# Tuning a helical minibinder against a PEP-CTERM protein

The target is a PEP-CTERM protein-sorting domain-containing protein from the bacterial family Sphaerotilaceae, and the sequence used may represent only one domain of it. Its site is a largely hydrophobic stretch of strands and adjoining loops, with a few charged residues at one end.

Target sequence: MSSPRLFAFATLISLAATFVEPAQAQSYSFNQTGYADGATLSGHFAGSDLDGNGWLYAYELTEFELNWSGNRAVQAFNLGFSERAGLEFELSSGTLSHMAAFSQNEEGVRFFSFDSKGWPSYMIPGVVADERLGLVSMSWEPLQVTAAVPEPQSLALLMAGMGFIGLWSQRRRAH

Starting binder sequence: SIAAQRAKLTVNYYKTLFEPLKANPAKLAEYGEQAAEDTLKDALSYKESNPEAYDKLMKVYNEMVAAL

Computed backbone of the complex, before any changes:
Amino acid sequence: MSSPRLFAFATLISLAATFVEPAQAQSYSFNQTGYADGATLSGHFAGSDLDGNGWLYAYELTEFELNWSGNRAVQAFNLGFSERAGLEFELSSGTLSHMAAFSQNEEGVRFFSFDSKGWPSYMIPGVVADERLGLVSMSWEPLQVTAAVPEPQSLALLMAGMGFIGLWSQRRRAH
Amino acid sequence: SIAAQRAKLTVNYYKTLFEPLKANPAKLAEYGEQAAEDTLKDALSYKESNPEAYDKLMKVYNEMVAAL
Repeated sequence: MSSPRLFAFATLISLAATFVEPAQAQSYSFNQTGYADGATLSGHFAGSDLDGNGWLYAYELTEFELNWSGNRAVQAFNLGFSERAGLEFELSSGTLSHMAAFSQNEEGVRFFSFDSKGWPSYMIPGVVADERLGLVSMSWEPLQVTAAVPEPQSLALLMAGMGFIGLWSQRRRAH
Repeated sequence: SIAAQRAKLTVNYYKTLFEPLKANPAKLAEYGEQAAEDTLKDALSYKESNPEAYDKLMKVYNEMVAAL
């Protein structure tokens, strides 16, 4: 009794595994202090320079998380991958030119936001806002970005998972 | 309203921006003229639609100019 559904599943999984390219995303963490009440802005991002121009942009990211600790001016919030709005990061120098993120409702009204080049003249290194409530907090300290060490267990789990799937489908067919 | 909330944010934004400029002569010298110009521009945008926001922004603008 053949199992064409098991063959199709194994083929689909194998093809999905071969679409994991390029295999290496570059990962970074970030942190900014200088906000009132000892508050911090922090997070991480990962991505690959898809057009090879030496810059990492928001559309090239595969991960993004931003965490605002909160202070008396602006309550705590987090922004995820869907809230990434802008990134300009030079890979060779490790220099961040710009980071921006915001959440919004279905009508496009912004709720929580961060911008590393605050209006009016891009002079403010950090602006955190609750835009619905008209609340804002600012930092004049630079946002610091550090290369993150890749997690070897994640790569090992991926490789082990692909090997297990391949061995499982091949060995069952041999019997 | 959404427009009233935006105006409130704009007023608070320029007030918050001015505090470190007021406290730091080097920052005021470098950024003060641009900050005042932008505050005036945004104040004028409210003159007809939100006179209260206009008045608050003009107050901030006048304080910026006086500090320069």

All structures here were computed, and every rise, fall or lack of change in binding was judged by calculation rather than measured.

The binder had 68 residues, so all residue numbers above 100 belong to the target, and all mutations were in the binder. At the start, helix 1 ran from target V109 and R132, past strand residues G134, V136 and M138, to W140. Helix 2 lay against the loop holding P120, S121 and M123, and also reached W140. Each variant was made from the running best, initially the starting design, and compared with it.

## Helix 1 and the center of the site

The variant T16M+L17W+Q34V was strongly disfavored by the calculation. L17 had nestled among target P120, M123, I124, M138 and W140, whereas the larger W17 reached only I124 and M138. M16 traded M138 for G134, V34 shifted from S121 to M123, and the unchanged Y13 lost I124. The added bulk may have kept helix 1 from settling into the site.

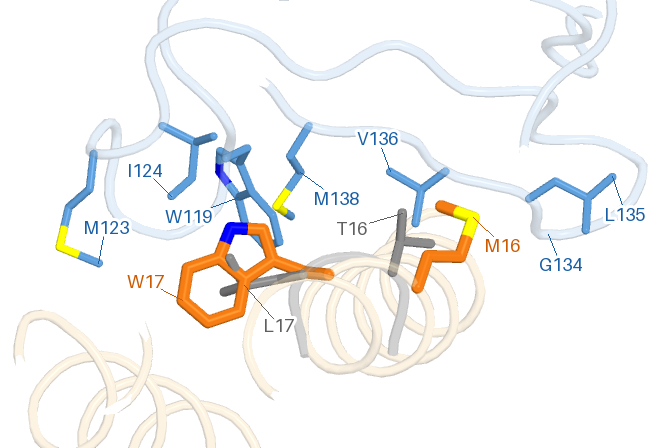
L17W and T16M near target M123, I124, V136 and M138, with the old binder laid onto the new pose, old side chains in gray, new ones in orange and target residues in blue. These views use one predicted model apiece and draw its polar contacts as dashes; the text counts only contacts that most of the models share.

With L9A+L17A+K27R, computed binding went down. A9 lost L9's contact with E131 and only grazed G134, while A17 retained just M138. R27 lay against W140 as the lysine had. Shortening both leucines probably left hydrophobic surface uncovered.

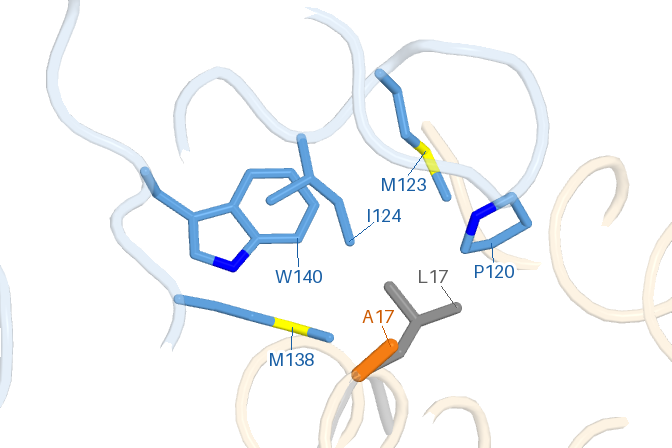
L17A beside target P120, M123, I124, M138 and W140.

T16D+L17I+D38M was predicted to be severely damaging. The model could not place this binder reliably, so there were no new contacts to inspect. Plausibly, aspartate was a poor neighbor for V136 and M138, and isoleucine, which branches close to the backbone, could not copy leucine's fit. Methionine also could not reproduce D38's hydrogen bond to S121.

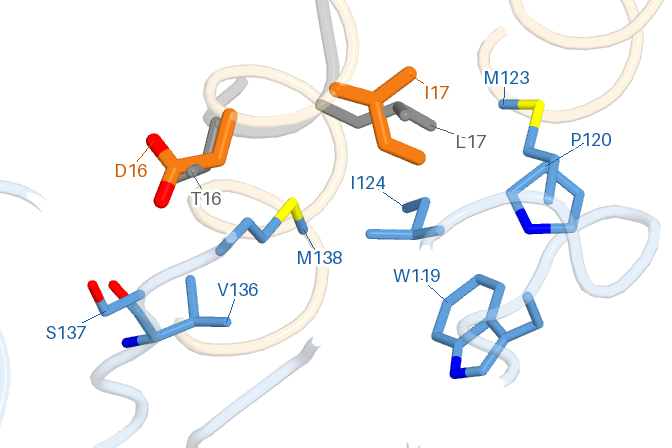
L17I and T16D with target M123, I124, V136 and M138.

I2V+K8E+Y13N made the design far less likely to bind, by the model. Again, no trustworthy complex emerged. I2 had rested on V109 and K8 had only skimmed the target, but Y13 had hydrogen-bonded to the W119 backbone while contacting W119, I124, V127 and M138. Replacing that ring with a short amide was the likeliest cause.

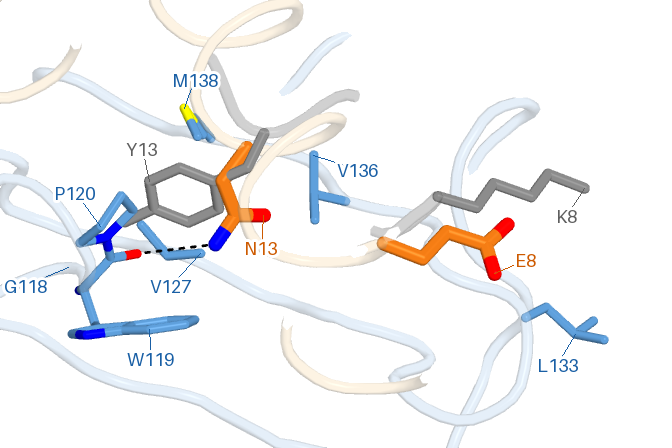
Y13N and K8E with target W119, V127, L133 and M138.

The combination Y13F+T16A+D38L was predicted to destabilize the complex. F13 kept an aromatic ring against W119, V127 and M138, but without a hydroxyl it lost the backbone hydrogen bond. A16 scarcely reached V136 and M138, and L38 gave up both the S121 hydrogen bond and the contact with P120. Any of these losses could have contributed.

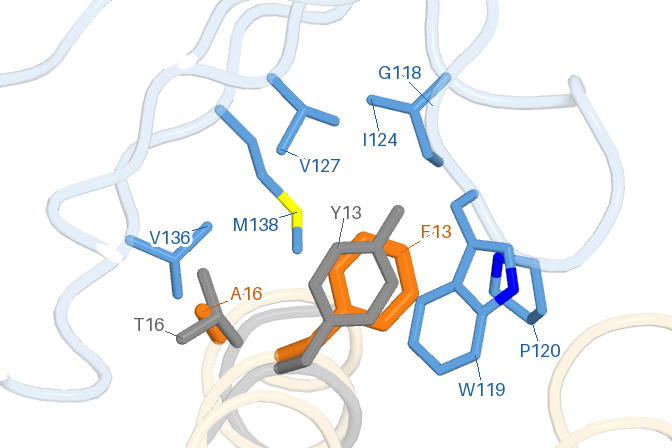
Y13F and T16A among target W119, V127, V136 and M138.

## Along helix 1, from E131 to M138

L9F+Q34K+D38N was favored by the calculation. F9 kept the leucine's contacts with E131 and G134 and extended to W119 and A129, while Y14 gained W119. K34 stayed against S121, and N38 remained on P120 without the hydrogen bond to S121. The broader ring at position 9 offered the most visible explanation, although it was not tested alone. All three mutations entered the running best.

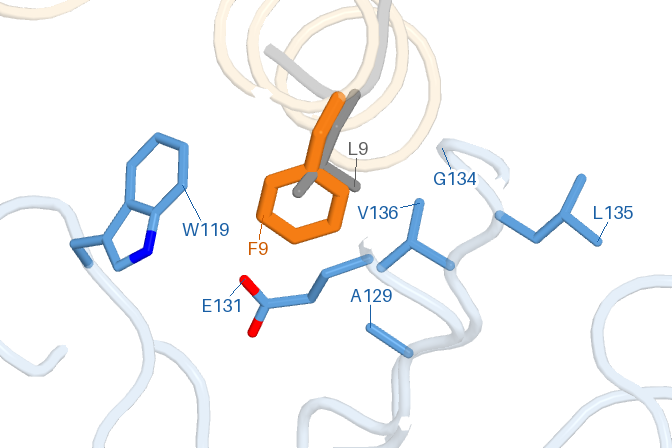
L9F beside target W119, A129, E131 and G134.

Computed binding fell steeply with Y13F+L17N. No dependable binding arrangement was found. The pair removed the hydroxyl that bonded to W119 and put a polar amide where leucine had met M123, I124, M138 and W140. Burying an amide without hydrogen-bond partners is generally costly.

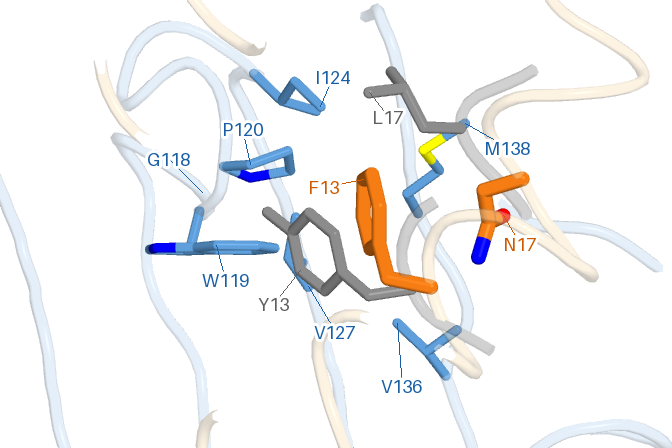
Y13F and L17N with target W119, I124, V127 and M138.

Y13F+Y14E+L17V was also heavily disfavored by the calculation. The binder's position remained uncertain. Valine preserved the hydrophobic character of position 17 but had less reach, while glutamate replaced the Y14 ring that had leaned on W119. With the Y13 hydroxyl gone too, several neighboring supports were probably weakened at once.

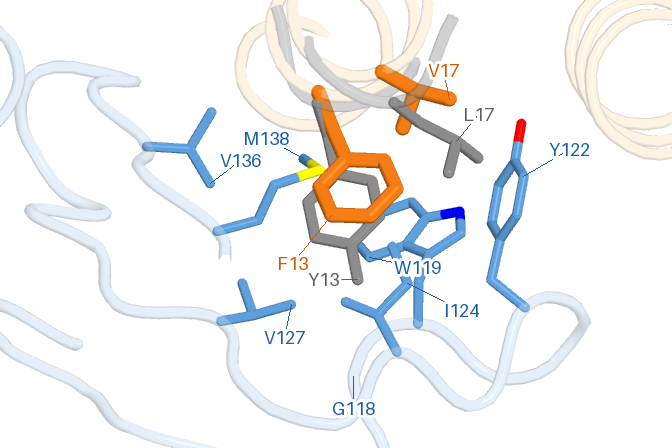
Y13F and L17V with target W119, I124, V136 and M138.

For Q5N+F9Y+L17P, the prediction was a marked destabilization of the complex. N5 gained a hydrogen bond to the R132 backbone, and Y9 exchanged W119 and G134 for V136. P17 lost M123, and both Y13 and T16 slipped off V136. Proline lacks the backbone NH needed within a helix, so a distorted helix 1 may have outweighed the new bond.

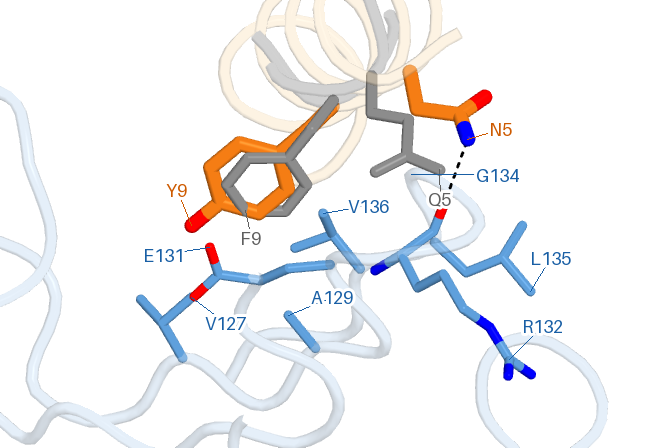
F9Y and Q5N near target A129, E131, R132 and V136.

Y13H+T16L+L17K left the binder much less likely to bind, by the model. The complex could not be modelled with confidence. Histidine was probably too short to stand in for tyrosine, and lysine brought a charge to the hydrophobic patch that L17 had covered. The effect of leucine at position 16 could not be separated from these.

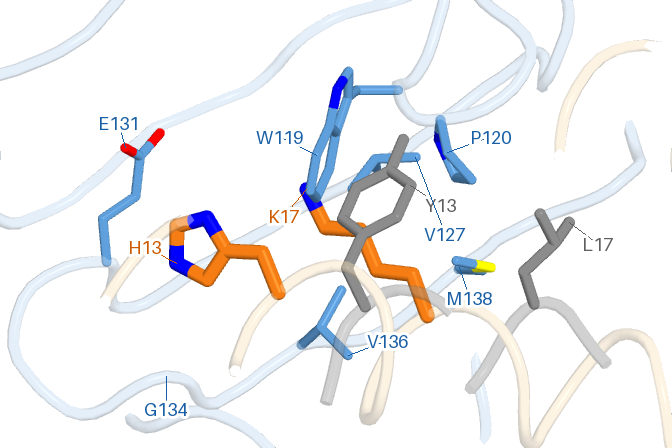
Y13H and L17K with target W119, V127, V136 and M138.

F9L+L17F+Y31F was predicted to be highly damaging. L9 lost W119 and A129, while F31 kept the tyrosine's partners, M123 and W140. F17 still touched much of its patch, swapping M123 for P120, but Y13 lost both I124 and its hydrogen bond to W119. This suggested that a side chain can make many contacts itself and still unseat a neighbor.

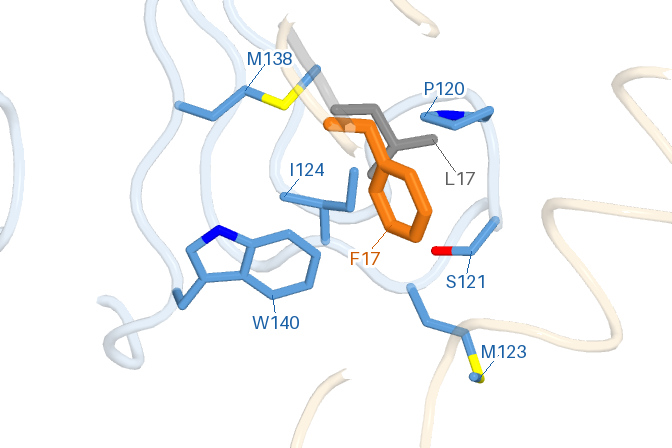
L17F among target P120, M123, I124, M138 and W140.

## Helix 2 and the rim of the site

K27L+N38Y was predicted to be advantageous. L27 lay on W140 and Y38 on P120, the same partners as before, and K34 gained M123. The contacts therefore explained little, though an aromatic ring often stacks well against proline and may have covered P120 better than asparagine did. Both mutations were carried into the running best.

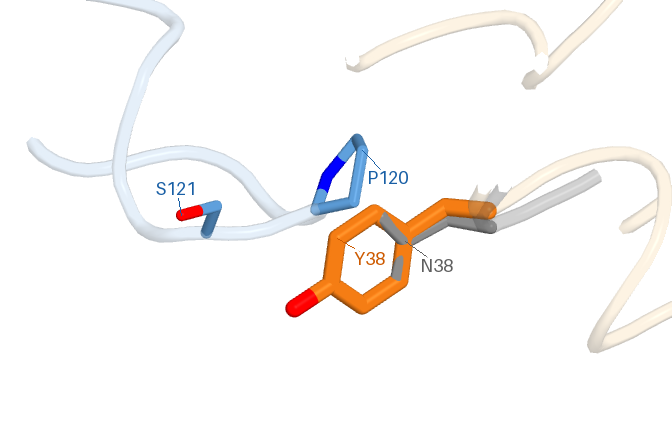
N38Y beside target P120 and S121.

Computed binding declined with N12Q+L21I+D42R. N12 had formed a hydrogen bond to the G134 backbone, whereas the longer Q12 merely brushed G134 and V136. I21 stayed on W140, and position 42 remained barely within reach of W119. Y13 also lost V136. The missing hydrogen bond was the clearest suspect, since such bonds depend closely on side-chain length.

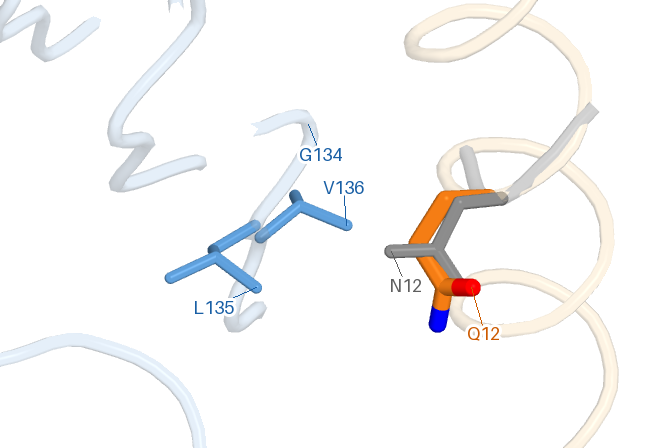
N12Q next to target G134, L135 and V136.

The calculation strongly disfavored T16Y+L17K. It gave no reliable placement of the binder. Lysine again faced the nonpolar patch around I124 and M138, this time beside a bulky tyrosine where a small threonine had rested on V136 and M138. Buried charge, crowding or both could account for the result.

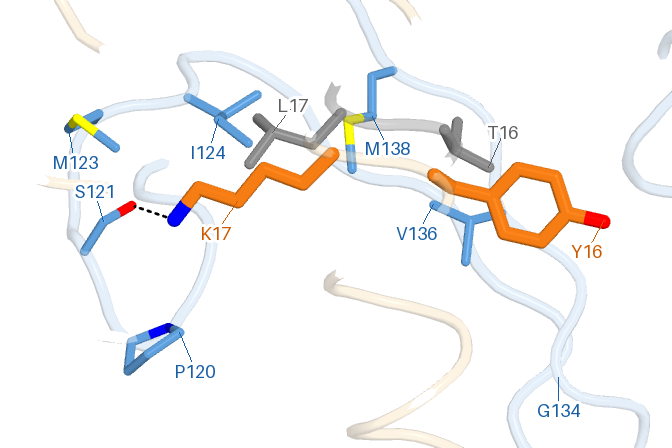
L17K and T16Y with target M123, I124, V136 and M138.

P20Y+A35V was predicted to be tolerated, with binding essentially unchanged. Y20 left W140 for M138, touching it and hydrogen-bonding to its backbone, and V35 made firmer contact with M123. Meanwhile, L17 lost M123 and L21 lost W140. Gains and losses appeared to cancel, and the running best stayed as it was.

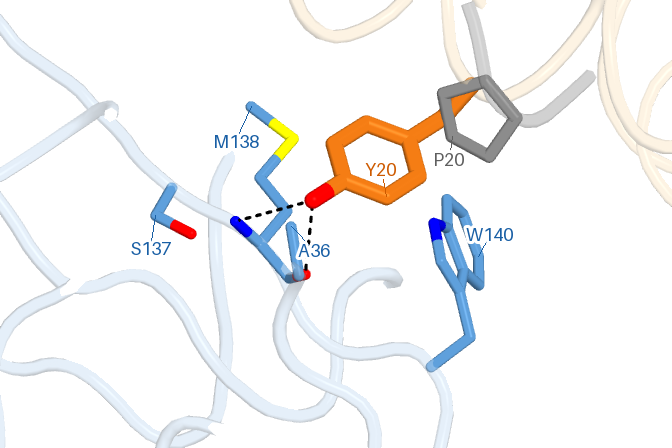
P20Y near target S137, M138 and W140.

P20L+L27K+Y31K was predicted to stabilize the complex. L20 kept the proline's contact with W140 and added M138, and it may also have suited the helix better. K27, restored to its starting identity, still met W140. K31 kept M123 and W140, and A35 closed in on M123. Lysine can lay its hydrocarbon stem along an aromatic ring while leaving its charge exposed, which may explain its fit at this edge. This variant became the running best, with no single mutation isolated as the cause.

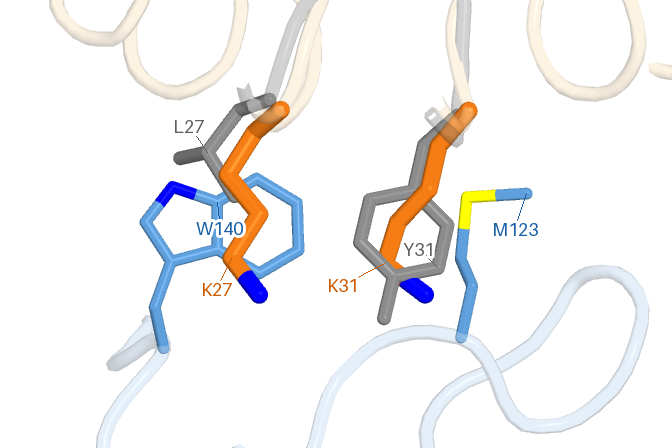
Y31K and L27K beside target M123 and W140.

## Helix 1 beside W119 and E131

With T10A+Y13F, computed binding dropped sharply. T10 had touched W119, but A10 made no lasting contact with the target. F13 retained W119, I124, V127 and M138, yet lost V136 and the hydrogen bond to the W119 backbone. A new bond from K8 to the L133 backbone evidently did not compensate. Both mutations seem to have loosened the hold on W119.

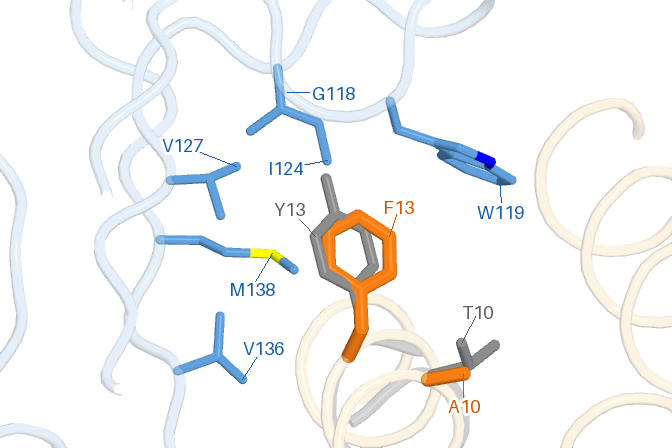
Y13F and T10A with target W119, I124, V127 and V136.

F9Q+Y14V+K27I was far less likely to bind, by the model. Q9 hydrogen-bonded to the E131 backbone but gave up the ring's contacts with A129, E131 and G134. V14 kept W119 and lost P120, while I27 stayed on W140. Elsewhere, Q5 gained a bond to the R132 backbone, but R6 lost its salt bridge with E131 and I2 left V109. The new hydrogen bonds appeared to be poor substitutes for the lost packing and charge pairing.

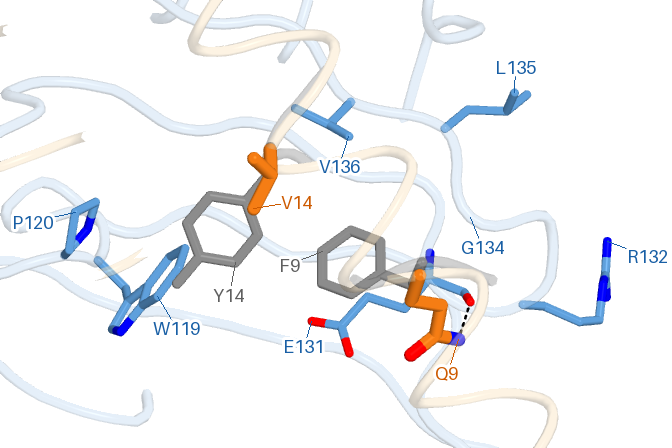
F9Q and Y14V near target W119, P120, E131 and G134.

## The interface as a whole

The best design overall was the one produced by P20L+L27K+Y31K. It differed from the start by L9F+P20L+Y31K+Q34K+D38Y, was predicted to bind far better, and had a confidently modelled interface.

Final binder sequence: SIAAQRAKFTVNYYKTLFELLKANPAKLAEKGEKAAEYTLKDALSYKESNPEAYDKLMKVYNEMVAAL

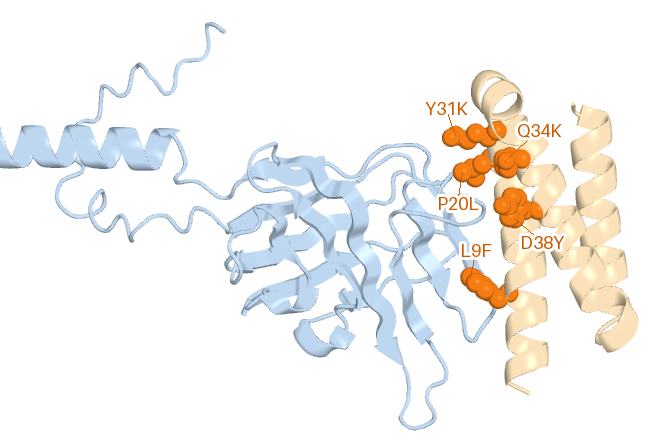
The whole final complex, with the target in pale blue, the binder in pale orange and side chains that differ from the start as orange spheres.

The predictions favored a binder anchored by Y13 and L17. Tyrosine at 13 supplied both a ring for the hydrophobic center and a hydrogen bond to the target's W119 backbone. Leucine at 17 fitted among M123, I124, M138 and W140. Every variant that replaced either was disfavored, although each also carried other mutations.

Around these anchors, the calculations favored phenylalanine at 9 over A129, E131 and G134, asparagine at 12 for the G134 backbone, and a small threonine at 16 on V136 and M138. T10 and Y14 flanked W119, and R6 paired with E131. The rim was more permissive. The preferred combination placed leucines at 20 and 21 against W140, lysines at 27, 31 and 34 along W140 and M123, and tyrosine at 38 on P120.

By these predictions, the changes to avoid are charge or extra bulk at 16 and 17, a shorter side chain or proline at 17, loss of the Y13 hydroxyl, and trading broad nonpolar contact for an isolated hydrogen bond.